# Side-chain swaps in a minibinder against a bacterial peptidase A2 domain protein

The target is a bacterial peptidase A2 domain-containing protein, and the sequence used may be a single domain of it.

Target sequence: MSKYDVNNFYIPAPITHVTLTNDKTGVMWSNVPVLIDTGSDVTLIPSKVIERLQLAIDNTTQYELTGFDEKTSLAHFVNLTLIFEGYTFRGQFLLVDQDMGILGRNVLNRLKLTFDGPNLQWFVAK

Starting minibinder, 66 residues: MIEVRPATDEDGEKYYFIDLFSEDPDEPGRNYLYPVEEGMTQEDALEIFLEEHGDEAPEDYEVVYN

The predicted pose of the binder on its target:
């Protein structure tokens, strides 16, 4: 059972933390903040991860991120392992030049998530 | 399959990762993390995991140490 973030958002939001790992070196970065966002196709990771995990960047892929205002931005991807609620997700993740990432449907669709808005809490069902 | 591998966090602390791989490609694997204590081996970490979470391991799992 996890709680929404009530301190940093005008309307409380399901902010959580993930662990990112470099499988080749064993270096990890714990407590990486992300927004759980079913409106996003993809998962975005703070670009600081490149330095923190000593990752190589594959910058041949451009991905358009579209918000409600329909603005777009460029993103680069990296290969790593993401750990969320003890589940592992290995593959390519896009970078964002922000301190907080976005956990998108390429992760969320693999899980049974419940959002209990009246109680400002969420959880992963088995 | 269960993989045991070393890890180091952002503060330099050492851990053993225990990764449970799913046979179902539509299901994600599981990860468990154990702090490394003096003299503790990868096999010791697996033994602790099996004592605490052995019912989550597949019946006929293979173990790989990395």
């Amino acid at each position: 059972m996890s709680k929404y973030d009530v301190n940093n958002f005008y309307i409380p939001a399901p902010i959580t933390h993930v662990t990112l790992t470099n499988d080749k070196t064993g270096v990890m970065w714990s407590n990486v903040p992300v927004l759980i966002d079913t409106g996003s196709d993809v998962t975005l990771i703070p670009s600081k991860v490149i330095e923190r995990l000593q990752l190589a960047i594959d910058n041949t892929t451009q991905y358009e991120l579209t918000g409600f205002d329909e603005k777009t931005s460029l993103a680069h991807f990296v290969n790593l392992t993401l750990i969320f609620e003890g589940y592992t997700f290995r593959g390519q993740f896009l970078l964002v030049d922000q301190d907080m990432g976005i956990l998108g449907r390429n992760v969320l669709n693999r899980l049974k998530l419940t959002f209990d808005g009246p109680n400002l809490q969420w959880f992963v069902a088995k | 399959m269960i993989e045991v591998r070393p890890a180091t966090d952002e503060d330099g602390e050492k851990y053993y990762f225990i990764d449970l791989f799913s046979e179902d490609p539509d299901e994600p694997g599981r990860n468990y993390l154990y702090p490394v204590e003096e003299g503790m081996t990868q096999e010791d970490a697996l033994e602790i995991f099996l004592e605490e979470h052995g019912d989550e391991a597949p019946e006929d799992y293979e173990v790989v140490y990395n």

The site consists mostly of β-strands. Target Thr21, Asp23 and Gly26 to Ser30 form one side, and target Ile83 to Arg90 form the other, with Arg110 on a nearby helix. Every structure and outcome described here is computed, and none comes from a measurement. Each variant is compared with the template, the best design up to that point, and all swaps are in the binder.

## The binder loop and strands around target Tyr87 and Arg90

The first variant carries P28D, replacing a loop proline that rests against target Tyr87, Phe89 and Arg110. The predicted effect is strongly negative, and the binder can no longer be placed reliably. A carboxylate probably suits this aromatic surface poorly, even with an arginine nearby, and the loop also loses proline's rigidity.

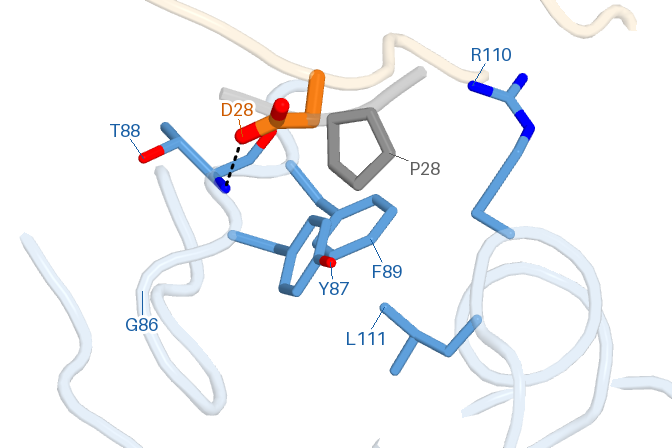
P28D beside target Tyr87, Phe89 and Arg110, with the old side chain gray, the new one orange and target residues blue. In every panel, a dashed line is a polar contact in that particular model; the discussion ignores those that don't recur across predictions.

D26Y, E27D and R30K come together. Binder Asp26 and Glu27 hydrogen-bond through their backbones to target Arg110, while binder Arg30, on strand 3, lies against target Gly86 and Tyr87 and bonds to the Glu85 backbone. The set is expected to reduce affinity sharply. No dependable complex emerges, so the loop swaps cannot be separated from the shortening at position 30.

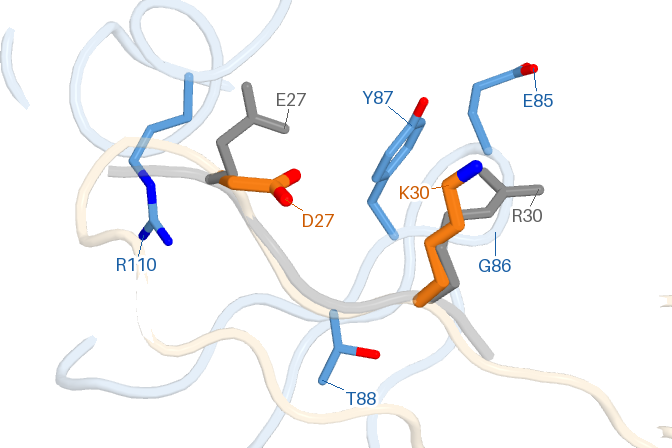
R30K and E27D with target Glu85, Gly86, Tyr87 and Arg110.

The next variant combines F21W, at a loop residue touching target Arg90, with P28L and R30D, at positions that both meet target Tyr87. Its predicted effect is large and negative, leaving the binding mode unresolved. Losing both the proline ring and the long arginine may strip the packing around that tyrosine, though the bulkier tryptophan could contribute.

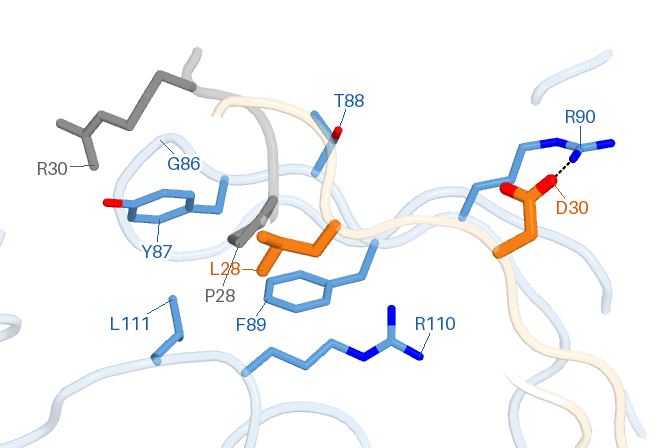
P28L and R30D near target Gly86, Tyr87, Phe89 and Arg110.

R5K alters the strand 1 arginine that forms a salt bridge with target Asp23, and R30E reverses the charge beside target Glu85 and Gly86. A steep reduction in affinity is expected, with no trustworthy placement. Glutamate cannot donate arginine's hydrogen bond and may be repelled by target Glu85, but neither swap is tested alone.

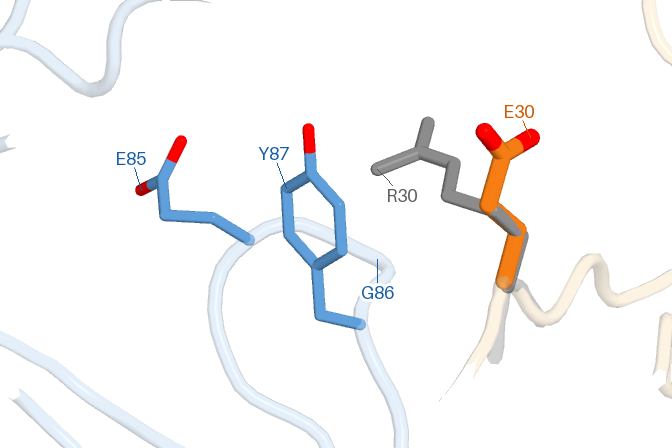
R30E, laid onto the template's pose, with target Glu85, Gly86 and Tyr87.

E10M, D19Q and G29Y span the site. Binder Glu10 contacts target Met28, Trp29 and Ser30, binder Asp19 pairs with target Arg90, and binder Gly29 shares a backbone hydrogen bond with target Thr88. The predicted effect is severely negative, and the complex is too uncertain to interpret. Lost polar contacts and crowding by the new tyrosine are both plausible causes.

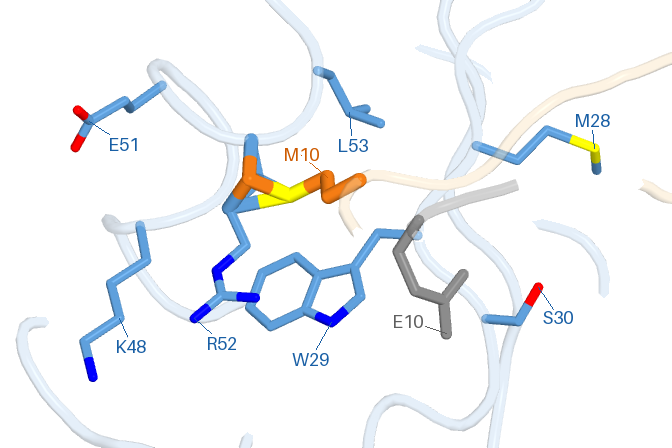
E10M with target Met28, Trp29, Ser30 and Arg52.

## Binder strands facing target Gly26 and Gly86

A7M, D19T and N31H change one residue in each of three strands. Binder Ala7 only grazes target Gly26 and Met28, binder Asp19 makes its salt bridge to target Arg90, and binder Asn31 touches target Ile83 and Thr88 while pairing with the Gly86 backbone. This combination is expected to enhance affinity, and it becomes the template.

Binder Met7 now reaches target Thr21, Asp23 and Gly26, and binder His31 lies against target Ile83 and Gly86 with the backbone bond intact. Binder Thr19 makes little contact, but binder Glu3 takes over the salt bridge to target Arg90. Target Met28 loses its contacts with binder Glu10 and Leu33. Methionine plausibly fills space that alanine leaves empty, although the gain belongs to the swaps as a group.

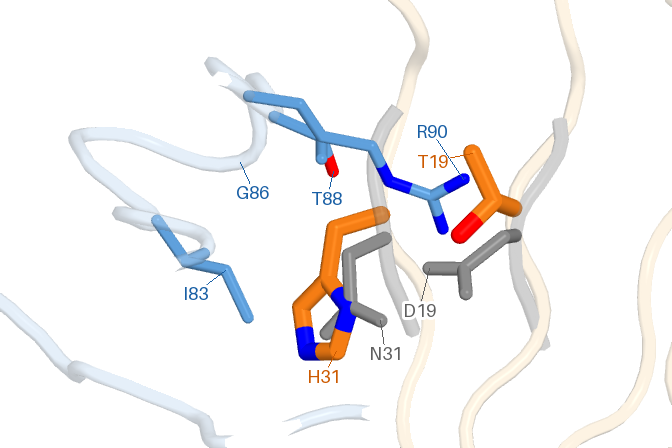
N31H and D19T with target Ile83, Gly86, Thr88 and Arg90.

M7A and T19D restore two starting residues, alongside E10P. In the template, Met7 covers target Thr21, Asp23 and Gly26, whereas binder Glu10 and Thr19 merely brush the target. The predicted effect is strongly negative, and no reliable arrangement is found. Because the starting design accommodates Ala7 and Asp19, proline may be distorting the loop after strand 1, compounding the loss of methionine.

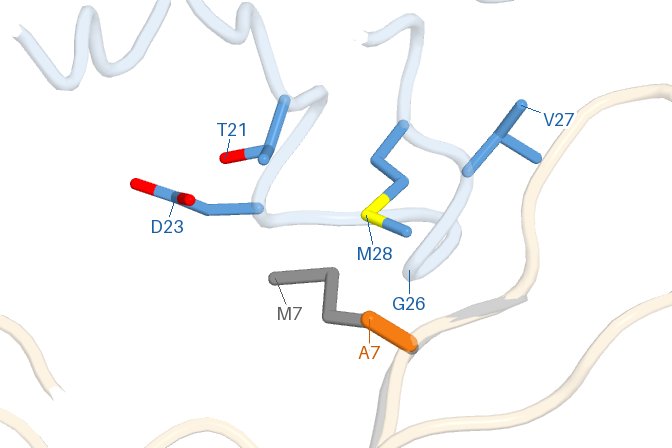
M7A with target Thr21, Asp23, Gly26 and Met28.

Another variant joins M7G, at the same methionine, with T8V and F17T. Binder Thr8 pairs with the backbone of target Gly26 and Met28, and binder Phe17, on strand 2, sits against target Thr21, Met28 and Ile83. The swaps are expected to reduce affinity. Binder Val8 keeps the pairing and adds contact with target Val27, but binder Gly7 and Thr17 scarcely reach the surface. Removing two large hydrophobic side chains probably outweighs the new contacts.

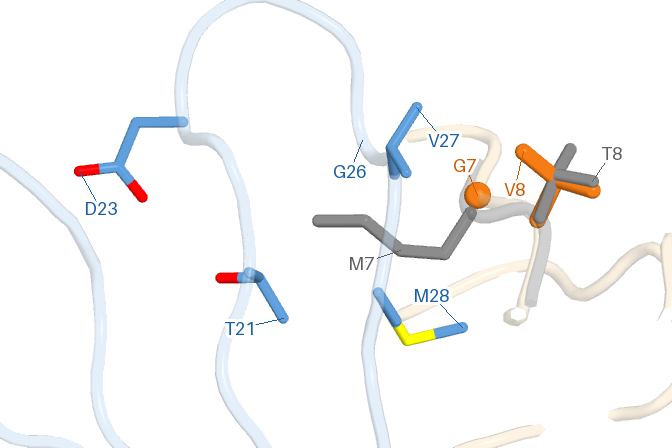
T8V and M7G with target Thr21, Gly26, Val27 and Met28.

R30Y alone replaces the arginine that lies along target Tyr87 and bonds to the backbones of Glu85 and Gly86. Here the predicted effect is negative. The tyrosine touches target Gly86 and Tyr87 but makes neither hydrogen bond, and a new bond from binder His31 to target Gly86 apparently does not compensate. An aromatic ring seems to fit this spot less well than a flexible, basic side chain.

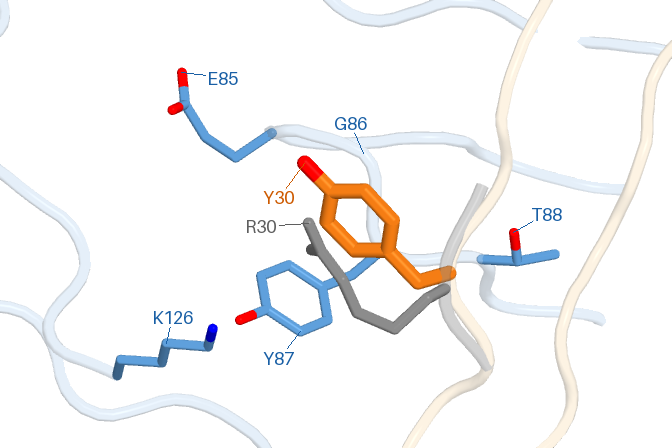
R30Y with target Glu85, Gly86, Tyr87 and Lys126.

M7L changes the side chain over target Thr21, Asp23 and Gly26, while E10D shortens one in glancing contact with target Met28, Trp29 and Arg52. The pair is expected to reduce affinity greatly, and the binder's position becomes uncertain. Branched leucine may fit less well than methionine, or aspartate may alter the loop, but the contacts do not explain so large a loss.

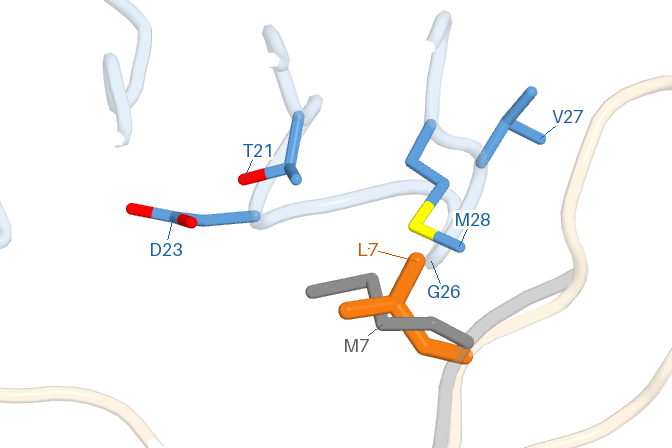
M7L with target Thr21, Asp23, Gly26 and Val27.

## The interface rim and binder strand 1

D26T changes a loop residue whose backbone bonds to target Arg110, and N66Q changes the binder's C-terminal residue, which has no lasting target contact. The predicted effect is positive, and both swaps enter the template. Binder Thr26 keeps the same backbone bond and Gln66 stays out of the interface, so the contacts offer no explanation. An effect on loop conformation is possible.

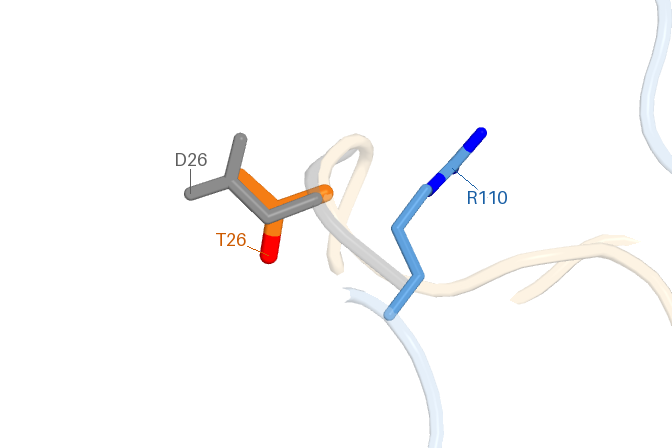
D26T with target Arg110.

R5M is combined with the reversions M7A and H31N. Binder Arg5 touches target Asp23 and bonds to its backbone, binder Met7 covers the adjoining patch, and binder His31 meets target Ile83 and Gly86. Reduced affinity is expected. Binder Met5 lies against target Lys24 and Thr25 instead, while binder Ala7 makes only faint contact and Asn31 retains its backbone bond. A looser hold around target Thr21 and Asp23 is a likely cause.

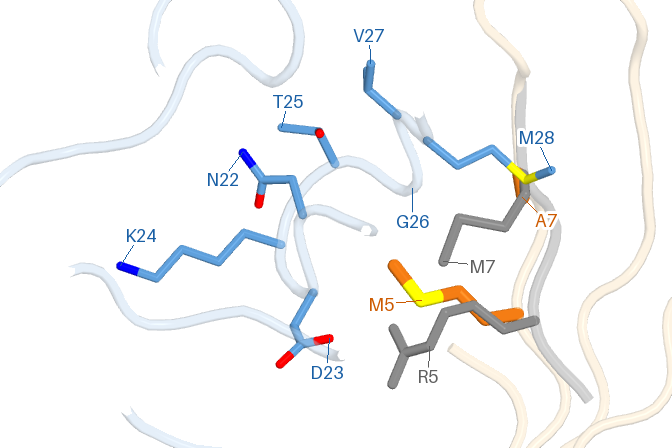
R5M and M7A with target Asp23, Lys24, Thr25 and Gly26.

T8R, D9E and E10R alter the end of strand 1 and the following loop. Binder Thr8 pairs with the target strand, binder Asp9 touches target Met28, and binder Glu10, in this template, contacts target Trp29 and hydrogen-bonds to Ser30. The predicted effect is negative. Strand pairing survives and binder Glu9 takes over the bonds to target Ser30, but binder Arg10 now lies against target Arg52. Repulsion there may contribute, though it is not isolated.

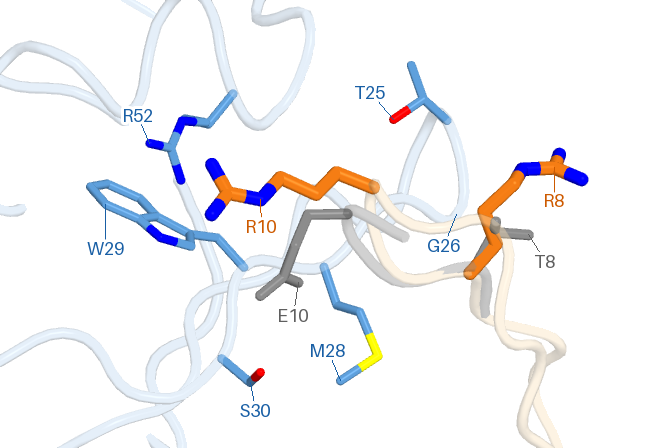
T8R and E10R with target Gly26, Met28, Ser30 and Arg52.

L33E puts a charge at a strand 3 position that has no persistent target contact in the template. It is expected to enhance affinity and is carried forward. The glutamate makes no steady contact either. Elsewhere, binder Met7 trades target Asp23 for Val27 and Met28, and the backbone of binder Glu27 regains its bond to target Arg110. The benefit appears indirect, perhaps arising from a small change in how the binder sits.

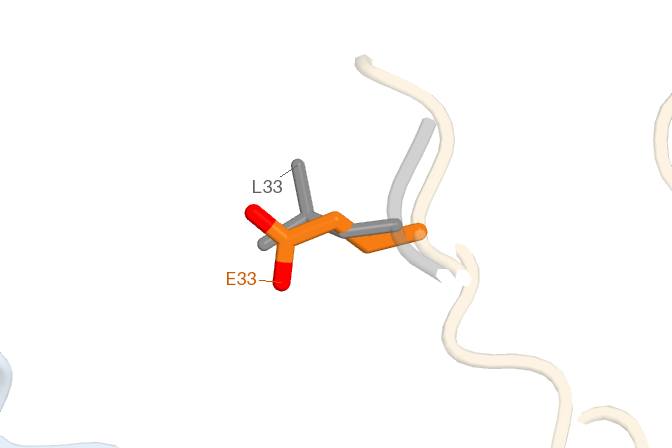
L33E, with no target residue close enough to be drawn.

## The surfaces around target Met28 and Tyr87

F17G removes the ring that meets target Thr21, Met28 and Ile83, and P28M replaces the proline against target Tyr87, Phe89 and Arg110. The predicted effect is large and negative. The new methionine keeps the proline's partners, but binder Gly17 loses contact altogether, and binder Met7 leaves target Gly26 and Val27. An emptied hydrophobic patch is a likely cause, although a more flexible strand or loop could also matter.

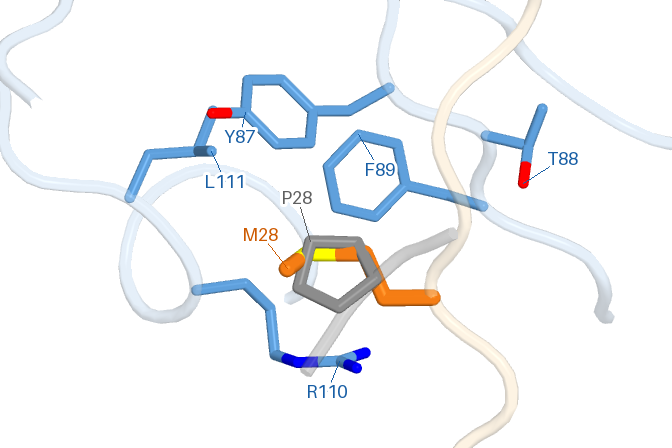
P28M with target Tyr87, Phe89 and Arg110.

E3L, G29A and R30A follow. Binder Glu3 forms the salt bridge with target Arg90, binder Gly29 pairs with target Thr88, and binder Arg30 bonds to target Gly86 while lying along Tyr87. Affinity is expected to be much reduced. Binder Ala29 preserves the backbone bond, but Leu3 disengages, Ala30 hardly reaches the target, and Arg5 loses its bond to the backbone of target Asp23. The losses at positions 3 and 30 are the likeliest explanation.

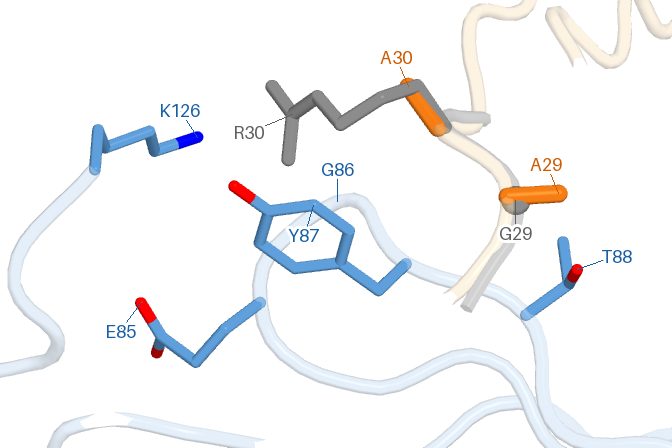
R30A and G29A with target Gly86, Tyr87 and Thr88.

D9K reverses the charge of a residue touching target Met28, and E27D shortens one whose backbone bonds to target Arg110. Their predicted effect is negative. Both contacts persist, yet binder Met7 slips off target Val27 and Met28. That lost packing may account for the decline, but it cannot be assigned to either swap.

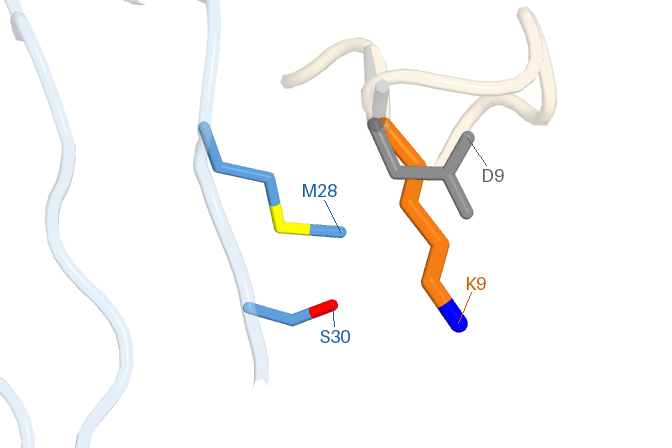
D9K with target Met28 and Ser30.

E10R, G29A and R30K alter the binder residues that meet target Trp29 and Ser30, Thr88, and Gly86 and Tyr87, respectively. The predicted effect is roughly neutral, and the template is retained. Binder Arg10 gives up the serine bonds and approaches target Arg52, binder Ala29 keeps its backbone bond, and binder Lys30 still lies along target Tyr87. Binder Met7 shifts from target Val27 and Met28 back to Asp23.

These swaps thus seem tolerable together. That weakens the case for charge repulsion as the sole fault of the T8R, D9E and E10R variant, and suggests that the large losses accompanying R30K and G29A earlier owe more to their companion swaps.

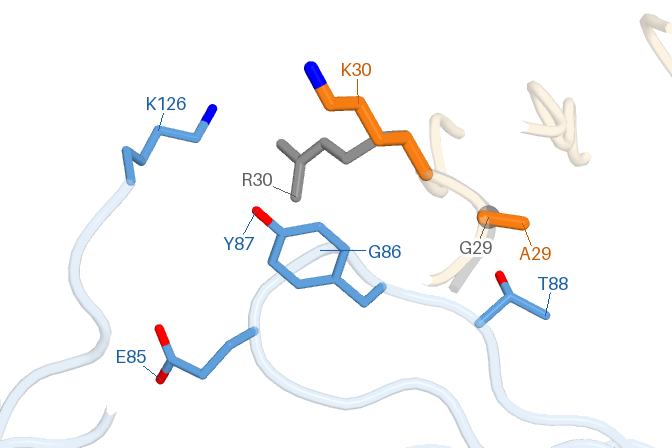
R30K and G29A with target Gly86, Tyr87, Thr88 and Lys126.

## The interface as a whole

The best design carries A7M, D19T, D26T, N31H, L33E and N66Q. Its interface is modelled with confidence, and the predicted effect relative to the start is strongly positive.

Final sequence: MIEVRPMTDEDGEKYYFITLFSEDPTEPGRHYEYPVEEGMTQEDALEIFLEEHGDEAPEDYEVVYQ

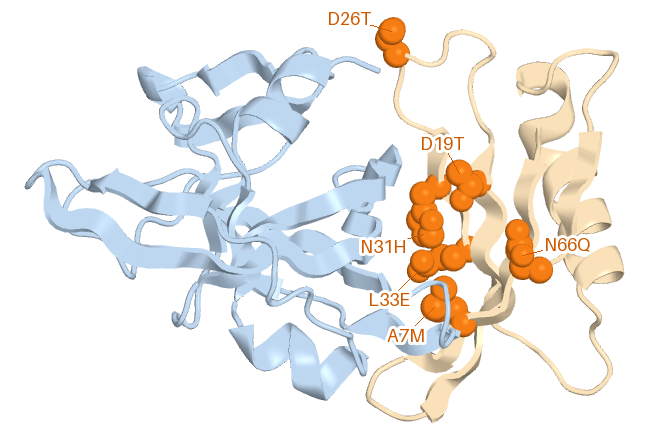
The final complex, with the target pale blue, the binder pale orange and side chains that differ from the start as orange spheres.

The predictions favor a binder that pairs its backbone with both sides of the site: position 8 with target Gly26 and Met28, and positions 29 and 31 with target Thr88 and Gly86. They also favor large hydrophobic side chains over target Thr21, Met28 and Ile83, supplied by binder Met7 and Phe17, with the unvaried Tyr15 alongside. Against target Tyr87, the preference is for proline at binder position 28 and a long basic residue at 30, where arginine is retained and lysine is tolerated in one combination.

Around this core, the favored design sets binder Glu3 against target Arg90 and binder Arg5 against target Asp23, while the backbone at binder positions 26 and 27 holds target Arg110. Glutamate is preferred to leucine at binder position 33, despite making no steady contact.

The clearest swaps to avoid, each tested alone, are P28D and R30Y. On the less direct evidence of combined swaps, the predictions also disfavor small residues at binder positions 7 and 17, an acidic or very short side chain at 30, and removal of the charges at 3 and 5.